Designing a minibinder against an HD domain-containing phosphohydrolase

The target, an HD domain-containing phosphohydrolase from an uncultured Flavonifractor species, had this sequence: MPTCGLTLEEAQLIGRAAAYCDVGLLGIPDNIIEMGQDQGGSGQEVYFRHTALGHALFTTGPSSSRPLARYAAEIAYWHHKNFDGTGYPTEESAAPIPLSAQIVRTAIRCMGYMDYFRGYPDCLDRTVRSLATDVGRFISPDLYQAARIALDNFPPDQCSF

The starting design was a 63-residue minibinder: MLFFFIGGFSFSFFENLVQSIFAVFKALKDGDDDDDDDDEKIEKAKKKLRKFRKISEKISSQL

Backbone model:
Amino acid sequence: MPTCGLTLEEAQLIGRAAAYCDVGLLGIPDNIIEMGQDQGGSGQEVYFRHTALGHALFTTGPSSSRPLARYAAEIAYWHHKNFDGTGYPTEESAAPIPLSAQIVRTAIRCMGYMDYFRGYPDCLDRTVRSLATDVGRFISPDLYQAARIALDNFPPDQCSF
Amino acid sequence: MLFFFIGGFSFSFFENLVQSIFAVFKALKDGDDDDDDDDEKIEKAKKKLRKFRKISEKISSQL
Repeated sequence: MPTCGLTLEEAQLIGRAAAYCDVGLLGIPDNIIEMGQDQGGSGQEVYFRHTALGHALFTTGPSSSRPLARYAAEIAYWHHKNFDGTGYPTEESAAPIPLSAQIVRTAIRCMGYMDYFRGYPDCLDRTVRSLATDVGRFISPDLYQAARIALDNFPPDQCSF
Repeated sequence: MLFFFIGGFSFSFFENLVQSIFAVFKALKDGDDDDDDDDEKIEKAKKKLRKFRKISEKISSQL
């Protein structure tokens, strides 16, 4: 069974690696980026490729064997794949999604709702209620519970938005 | 290489949220291995999250 120190080290690596989830956008034309992931048609398929491009950056580089690079690669590839198997890459409909990417997906969903409810005195409560509607689709029930608890205990001064 | 993220949130905020979700998830899974009910699992997860934050803050303050 891992110790508390090993959990801290792993958490720090995953948190650091998560920052690079969109690095593949460096390989996407600016006009495609400006139109976003919901643009439809062939432009949307080009946009989706940032997940595979980000993965490639961390698997072919000089530091690719390091734990940070391995987490960054898997997060980049999978962070748009949903718990129900929808999302992209579309070729991976049956593949298991790494826990690291599932956590990043959950965090992104949280932040999206927090941004939407910016300025409400009950912003975090509204966020948690909206996140509940994601369960079974975007995120797992277990990660919803983890996120709810994490948000309830998040320091208020770190939520300035 | 860092990229701007959703809604003006800092990368530090995103990193901390990811770490917190991971820490709580692991704590809840440890509770599943015990014969705890849901309320006991939640309280154990909150305690571990507070401990994790204390250790993480101590490390950051030493930089």

The site was mostly helical and largely nonpolar, including target residues A11, I14, A18, I103, A107, M111 and A150, with charged groups such as E10 and D142 and a loop carrying F154. The binder laid its second helix along this surface, flanked by its first and third helices. All structures and binding outcomes here were computed, and none was measured. Each variant was compared with the parent sequence, meaning the best design up to that point.

Variant 1. The modeled complex suggested that I6->F + K46->R left binding about the same. Binder position 6 traded the target's I108 for M111, one nonpolar partner for another. In the third helix, the new arginine formed a salt bridge with the target's D152 but also approached its R148, so attraction and repulsion may have offset each other.

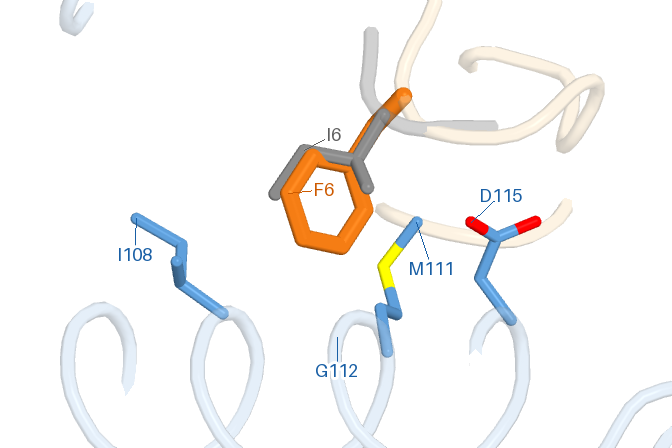
I6->F is shown near target I108, M111 and D115, with the old side chain gray, the new one orange and target residues blue. Dashes in these pictures mark polar contacts in a single prediction; a bond that most other predictions lack is treated as absent in the text.

Variant 2. L17->T + I21->N, placed in the parent sequence, shifted predicted binding sharply for the worse. The binder's L17 had rested on target A107, M111 and F154, and its I21 on I103, A107 and A147. The variant could not be positioned reliably, so its contacts were unknown. Polar side chains probably suited this greasy patch poorly, since burying them costs hydrogen bonds to water.

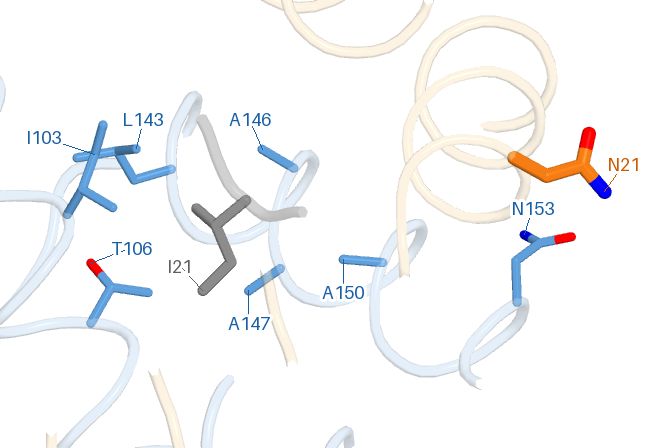
I21->N is shown near target I103, A147 and A150, with the variant laid onto the earlier design's pose.

Variant 3. In the N16->M + Q19->L + I42->Y + K46->T variant, the binder's modeled hold was weaker. Binder position 16 drew away from the target's F154, and position 19 kept A11 but lost Q12. The binder's new Y42 stayed on target I149 and added a hydrogen bond to D152, while T46 remained peripheral. The lost packing may have outweighed that bond.

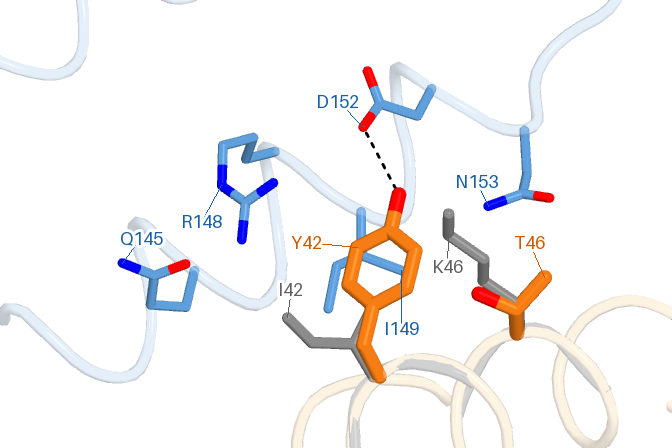
I42->Y + K46->T is shown near target I149, D152 and N153.

Variant 4. Introducing S20->N + F22->Y + A23->V + F25->Y gave tighter predicted binding, and this became the parent sequence. Both tyrosines preserved the packing of the phenylalanines they replaced, with binder Y25 lying on target L99, D142 and L143. Binder Y22 also hydrogen-bonded to the target's E10, while N20 and V23 only grazed the surface. Adding a hydroxyl without giving up the ring was a plausible benefit, though no swap was tested alone.

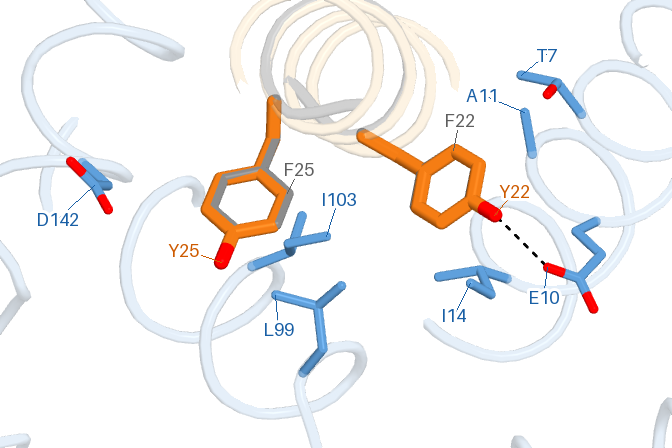
F22->Y + F25->Y is shown among target E10, I14, L99, I103 and D142.

Variant 5. The binder bearing I6->H + E15->S + L17->D + Q19->L was predicted to engage the target less tightly than the parent sequence. Binder L17 had packed against target A107 and L151, whereas aspartate made only glancing contacts, and the nearby binder F13 lost M111 and M114. A charge on this nonpolar surface was the likeliest problem. The binder's H6 gained packing on target M111 and D115, and its S15 bonded to the backbone of G15 while losing R16.

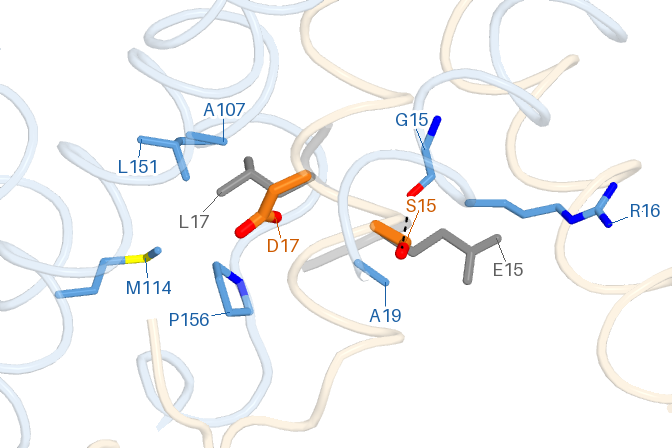
E15->S + L17->D is shown near target G15, R16, A107 and L151.

Variant 6. Modeling suggested that L17->F + D30->K tightened binding, making this the new parent sequence. The binder's F17 kept leucine's contacts with target A107 and L151 and also reached C110, M111 and A150. Position 30 had no lasting contact as either residue. The larger ring probably helped by filling the hydrophobic patch more fully, although a contribution from the charge reversal could not be excluded.

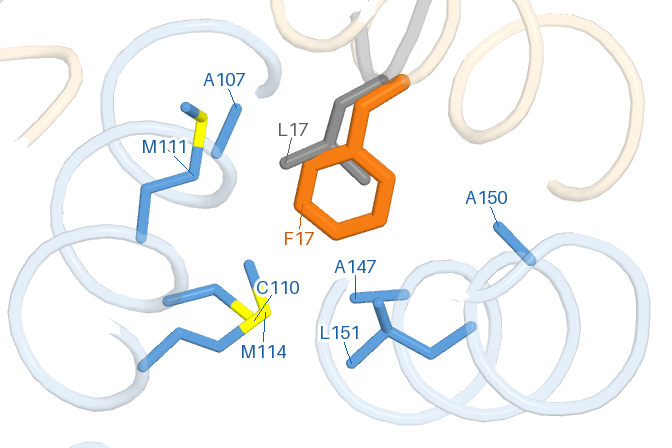
L17->F is shown among target A107, C110, M111, A150 and L151.

Variant 7. F4->M + E15->R + F52->L + R53->Q shifted computed binding unfavorably. At binder position 15, arginine put a positive charge beside the target's R16, where glutamate had been complementary. Position 52 moved from target L8 and A11 to C4 and T7. Repulsion or the lost ring could have been responsible. Meanwhile, binder Q53 kept the contact with target F154, and M4 picked up C21.

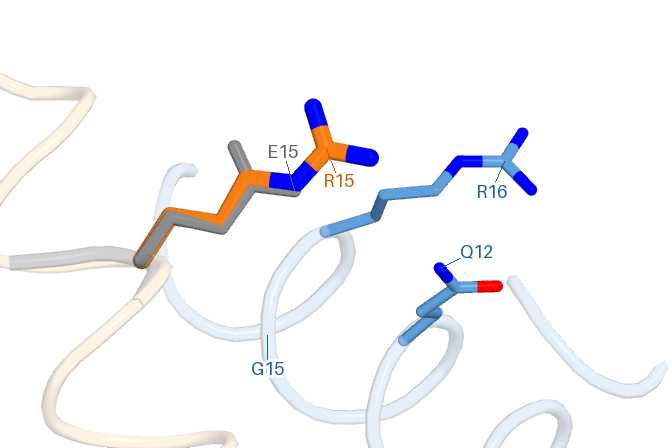
E15->R is shown beside target Q12, G15 and R16.

Variant 8. In the G7->H + E15->Q variant, the predicted hold was essentially unchanged. Binder H7, in the loop after the first helix, kept the backbone hydrogen bond to target R118 and added packing on D115. Binder Q15 stayed on target G15 but let go of R16, and the bond from binder Y22 to target E10 disappeared. Gains and losses may have balanced.

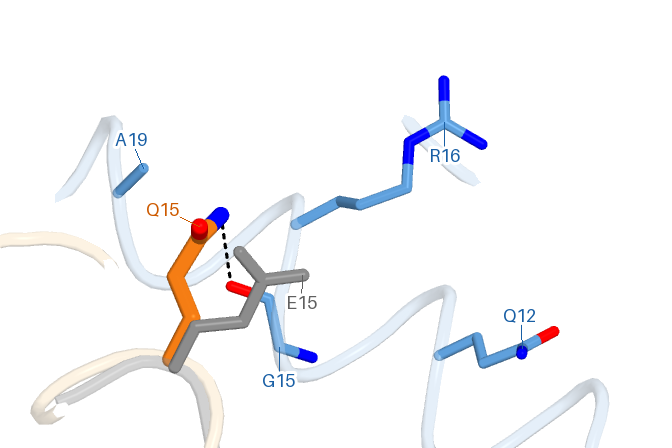
E15->Q is shown beside target G15, R16 and A19.

Variant 9. With M1->V + E15->Q, predicted binding held steady. The binder's first residue lost its contact with target V23. Its Q15 again left the target's R16, this time forming a hydrogen bond to the backbone of G15. Together with variant 8, this suggested that position 15 did not need a negative charge.

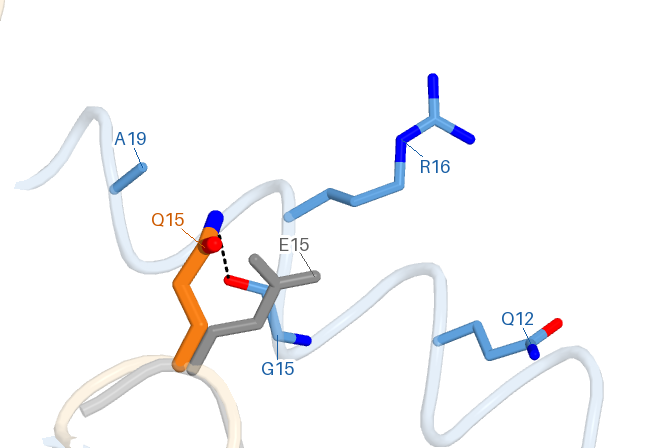
E15->Q is shown with target Q12, G15, R16 and A19.

Variant 10. The binder bearing L2->Y + F17->Q + L28->I + L49->I engaged the target far less tightly in the prediction. Of the broad patch that binder F17 had covered, glutamine retained only the target's M111. Binder Y2 was off the interface, I28 traded target I149 for A146, and I49 kept F154 while adding A150. Losing the ring at 17 was the most likely cause, in line with the earlier polar swaps there.

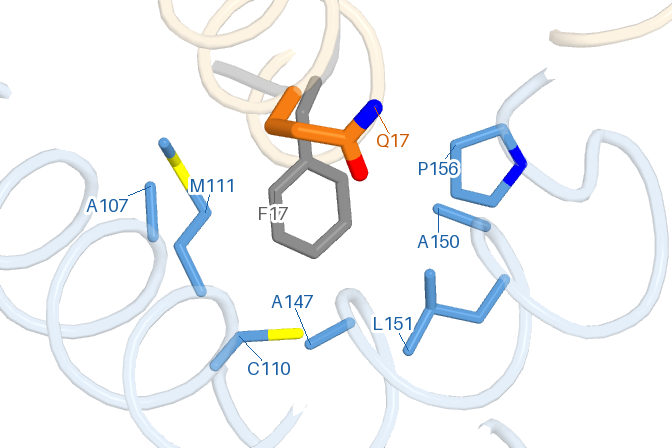
F17->Q is shown among target A107, C110, M111, A150 and L151.

Variant 11. The model suggested that F13->M + I21->M + K29->L + R50->Y loosened binding. Binder position 13 left target M111, M114 and P156 for F154, P155 and Q158. The binder also lost the salt bridge from K29 to target D142 and the hydrogen bond from R50 to target N153. Its M21 kept all of isoleucine's partners and added T106, so the other three swaps were stronger suspects.

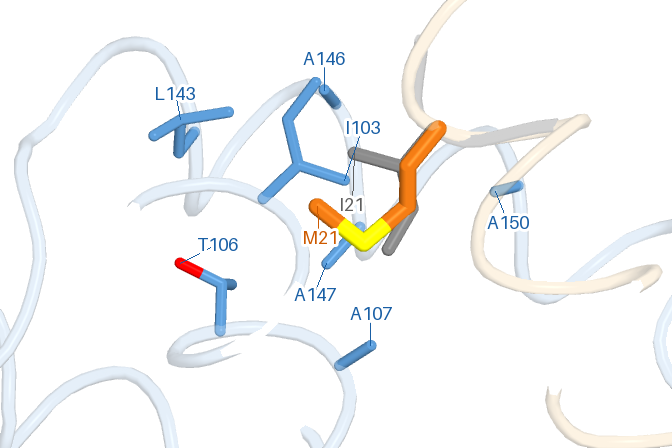
I21->M is shown among target I103, T106, A107 and A147.

Variant 12. Q19->G + K51->E left modeled binding roughly where it was. Binder Q19 had packed on target A11 and Q12, while glycine merely brushed A11 and G15. The binder's E51 gained a contact with target L8, and its F52 picked up Q12. Either the glutamine contributed little or these third-helix contacts made up for it.

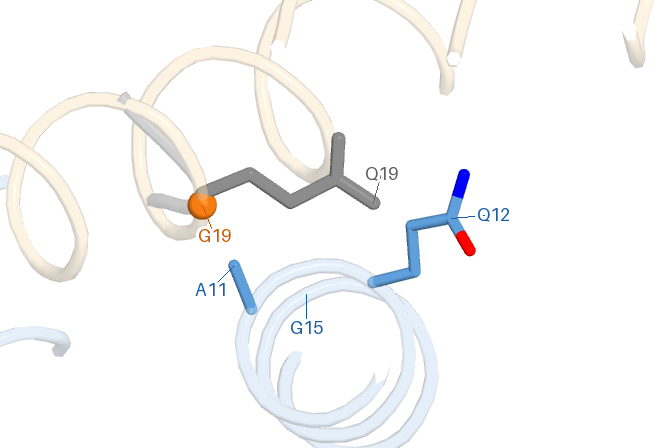
Q19->G is shown beside target A11, Q12 and G15.

Variant 13. In the I6->V + R53->L variant, the computed hold was weaker. The shorter valine hardly reached the target's M111, and leucine gave up the packing that binder R53 had made on target F154. Binder F9 also lost target R118, P156 and Q158, though it gained F161. Both new side chains may have been too short to maintain the edges of the interface.

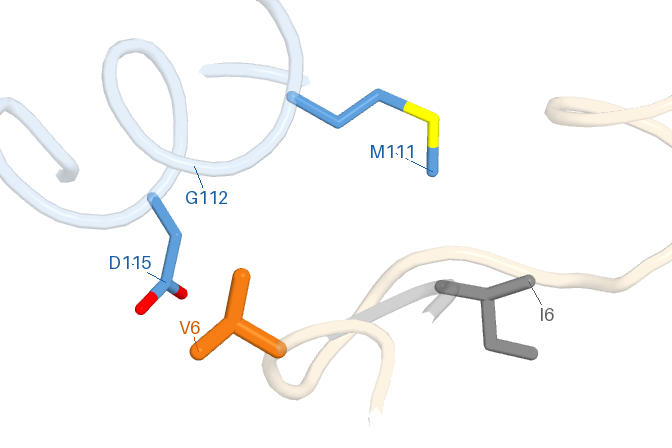
I6->V is shown near target M111, G112 and D115, with the old binder laid onto the new pose.

Variant 14. Introducing F5->K + F14->N + Q19->L + I21->Y gave much looser predicted binding, and no trustworthy pose emerged. Binder F14 had packed on target A18, I108 and M111, a nonpolar surface ill suited to asparagine. Tyrosine may also have been too bulky for the space that binder I21 had filled between target I103, A107 and A147. Position 5 had been marginal, while Q19->L had appeared in two other weakened variants.

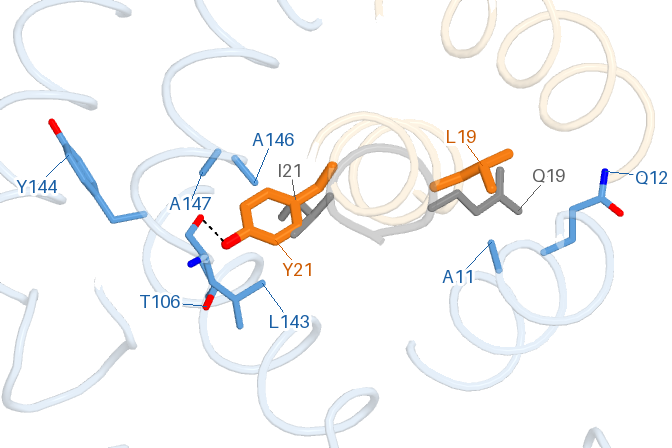
I21->Y + Q19->L is shown near target A11, Q12, T106, L143 and A147.

Variant 15. The binder bearing F5->M + K46->R was expected to engage the target about as tightly as the parent sequence. Binder position 5 lost only faint contacts with target D22 and I108. The binder's R46 packed against the target's N153 and hydrogen-bonded to it. As in variant 1, a new polar contact here brought no clear gain, perhaps because water competes well at an interface's rim.

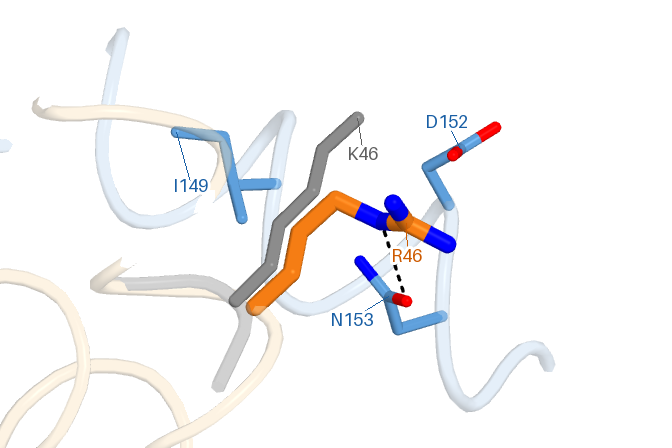
K46->R is shown beside target I149, D152 and N153.

Variant 16. The modeled complex suggested that L2->N + F4->Y + Y22->H + S56->A made little difference to binding. Binder H22 still packed on target E10, A11, I14 and I103, but lost T7 and the hydrogen bond to E10. The other swapped positions had little or no contact before or after. Ring packing at 22 therefore seemed to matter more than that bond.

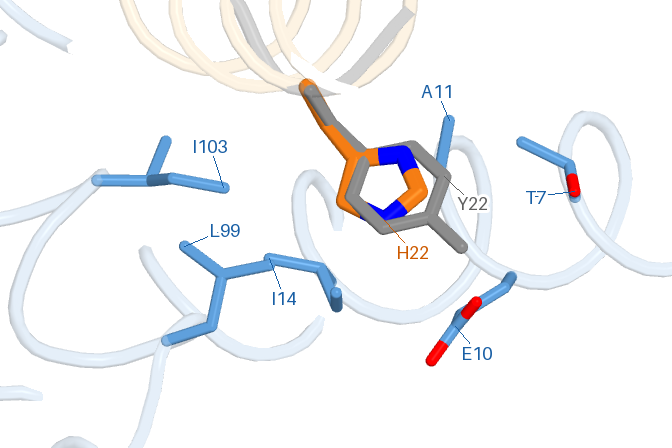
Y22->H is shown among target T7, E10, A11, I14 and I103.

The best design overall was variant 6, which carried L17->F + S20->N + F22->Y + A23->V + F25->Y + D30->K. It had a confidently modeled interface and was predicted to bind far better than the start.

Its sequence was: MLFFFIGGFSFSFFENFVQNIYVVYKALKKGDDDDDDDDEKIEKAKKKLRKFRKISEKISSQL

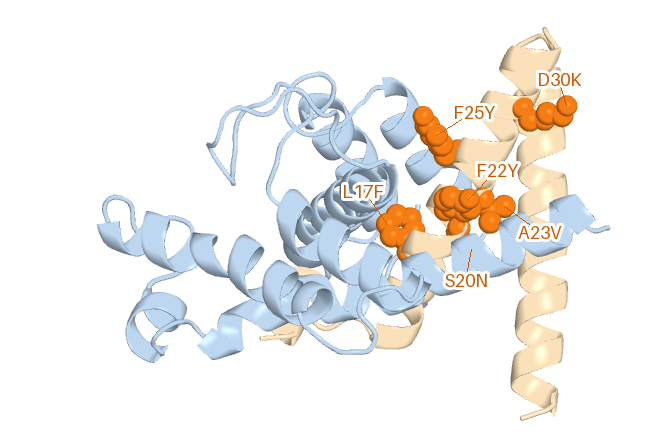
The whole final complex is shown with the target pale blue, the binder pale orange and side chains that differ from the start as orange spheres.

The predictions favored a continuous hydrophobic face on the binder's second helix. The clearest preference was at position 17, for a large nonpolar side chain against target A107, C110, M111, A150 and L151. Around it, the favored design kept F13 and F14 on the target's M111 region, a medium-sized aliphatic residue at 21 against I103 and A147, and rings at 22 and 25, near target I14 and L99 respectively. At the edges, it retained binder I6 on target M111, K29 paired with D142, R50 bonded to N153 and R53 on F154. These preferences were all inferred from swaps made in groups.

The predictions argued most strongly against polar side chains at binder positions 14, 17 and 21, and more tentatively against a bulky ring at 21, leucine at 19, a positive charge at 15 facing target R16, or shorter residues at 53. Extra polar contacts at the rim offered little predicted benefit, so the priority was keeping the nonpolar center filled.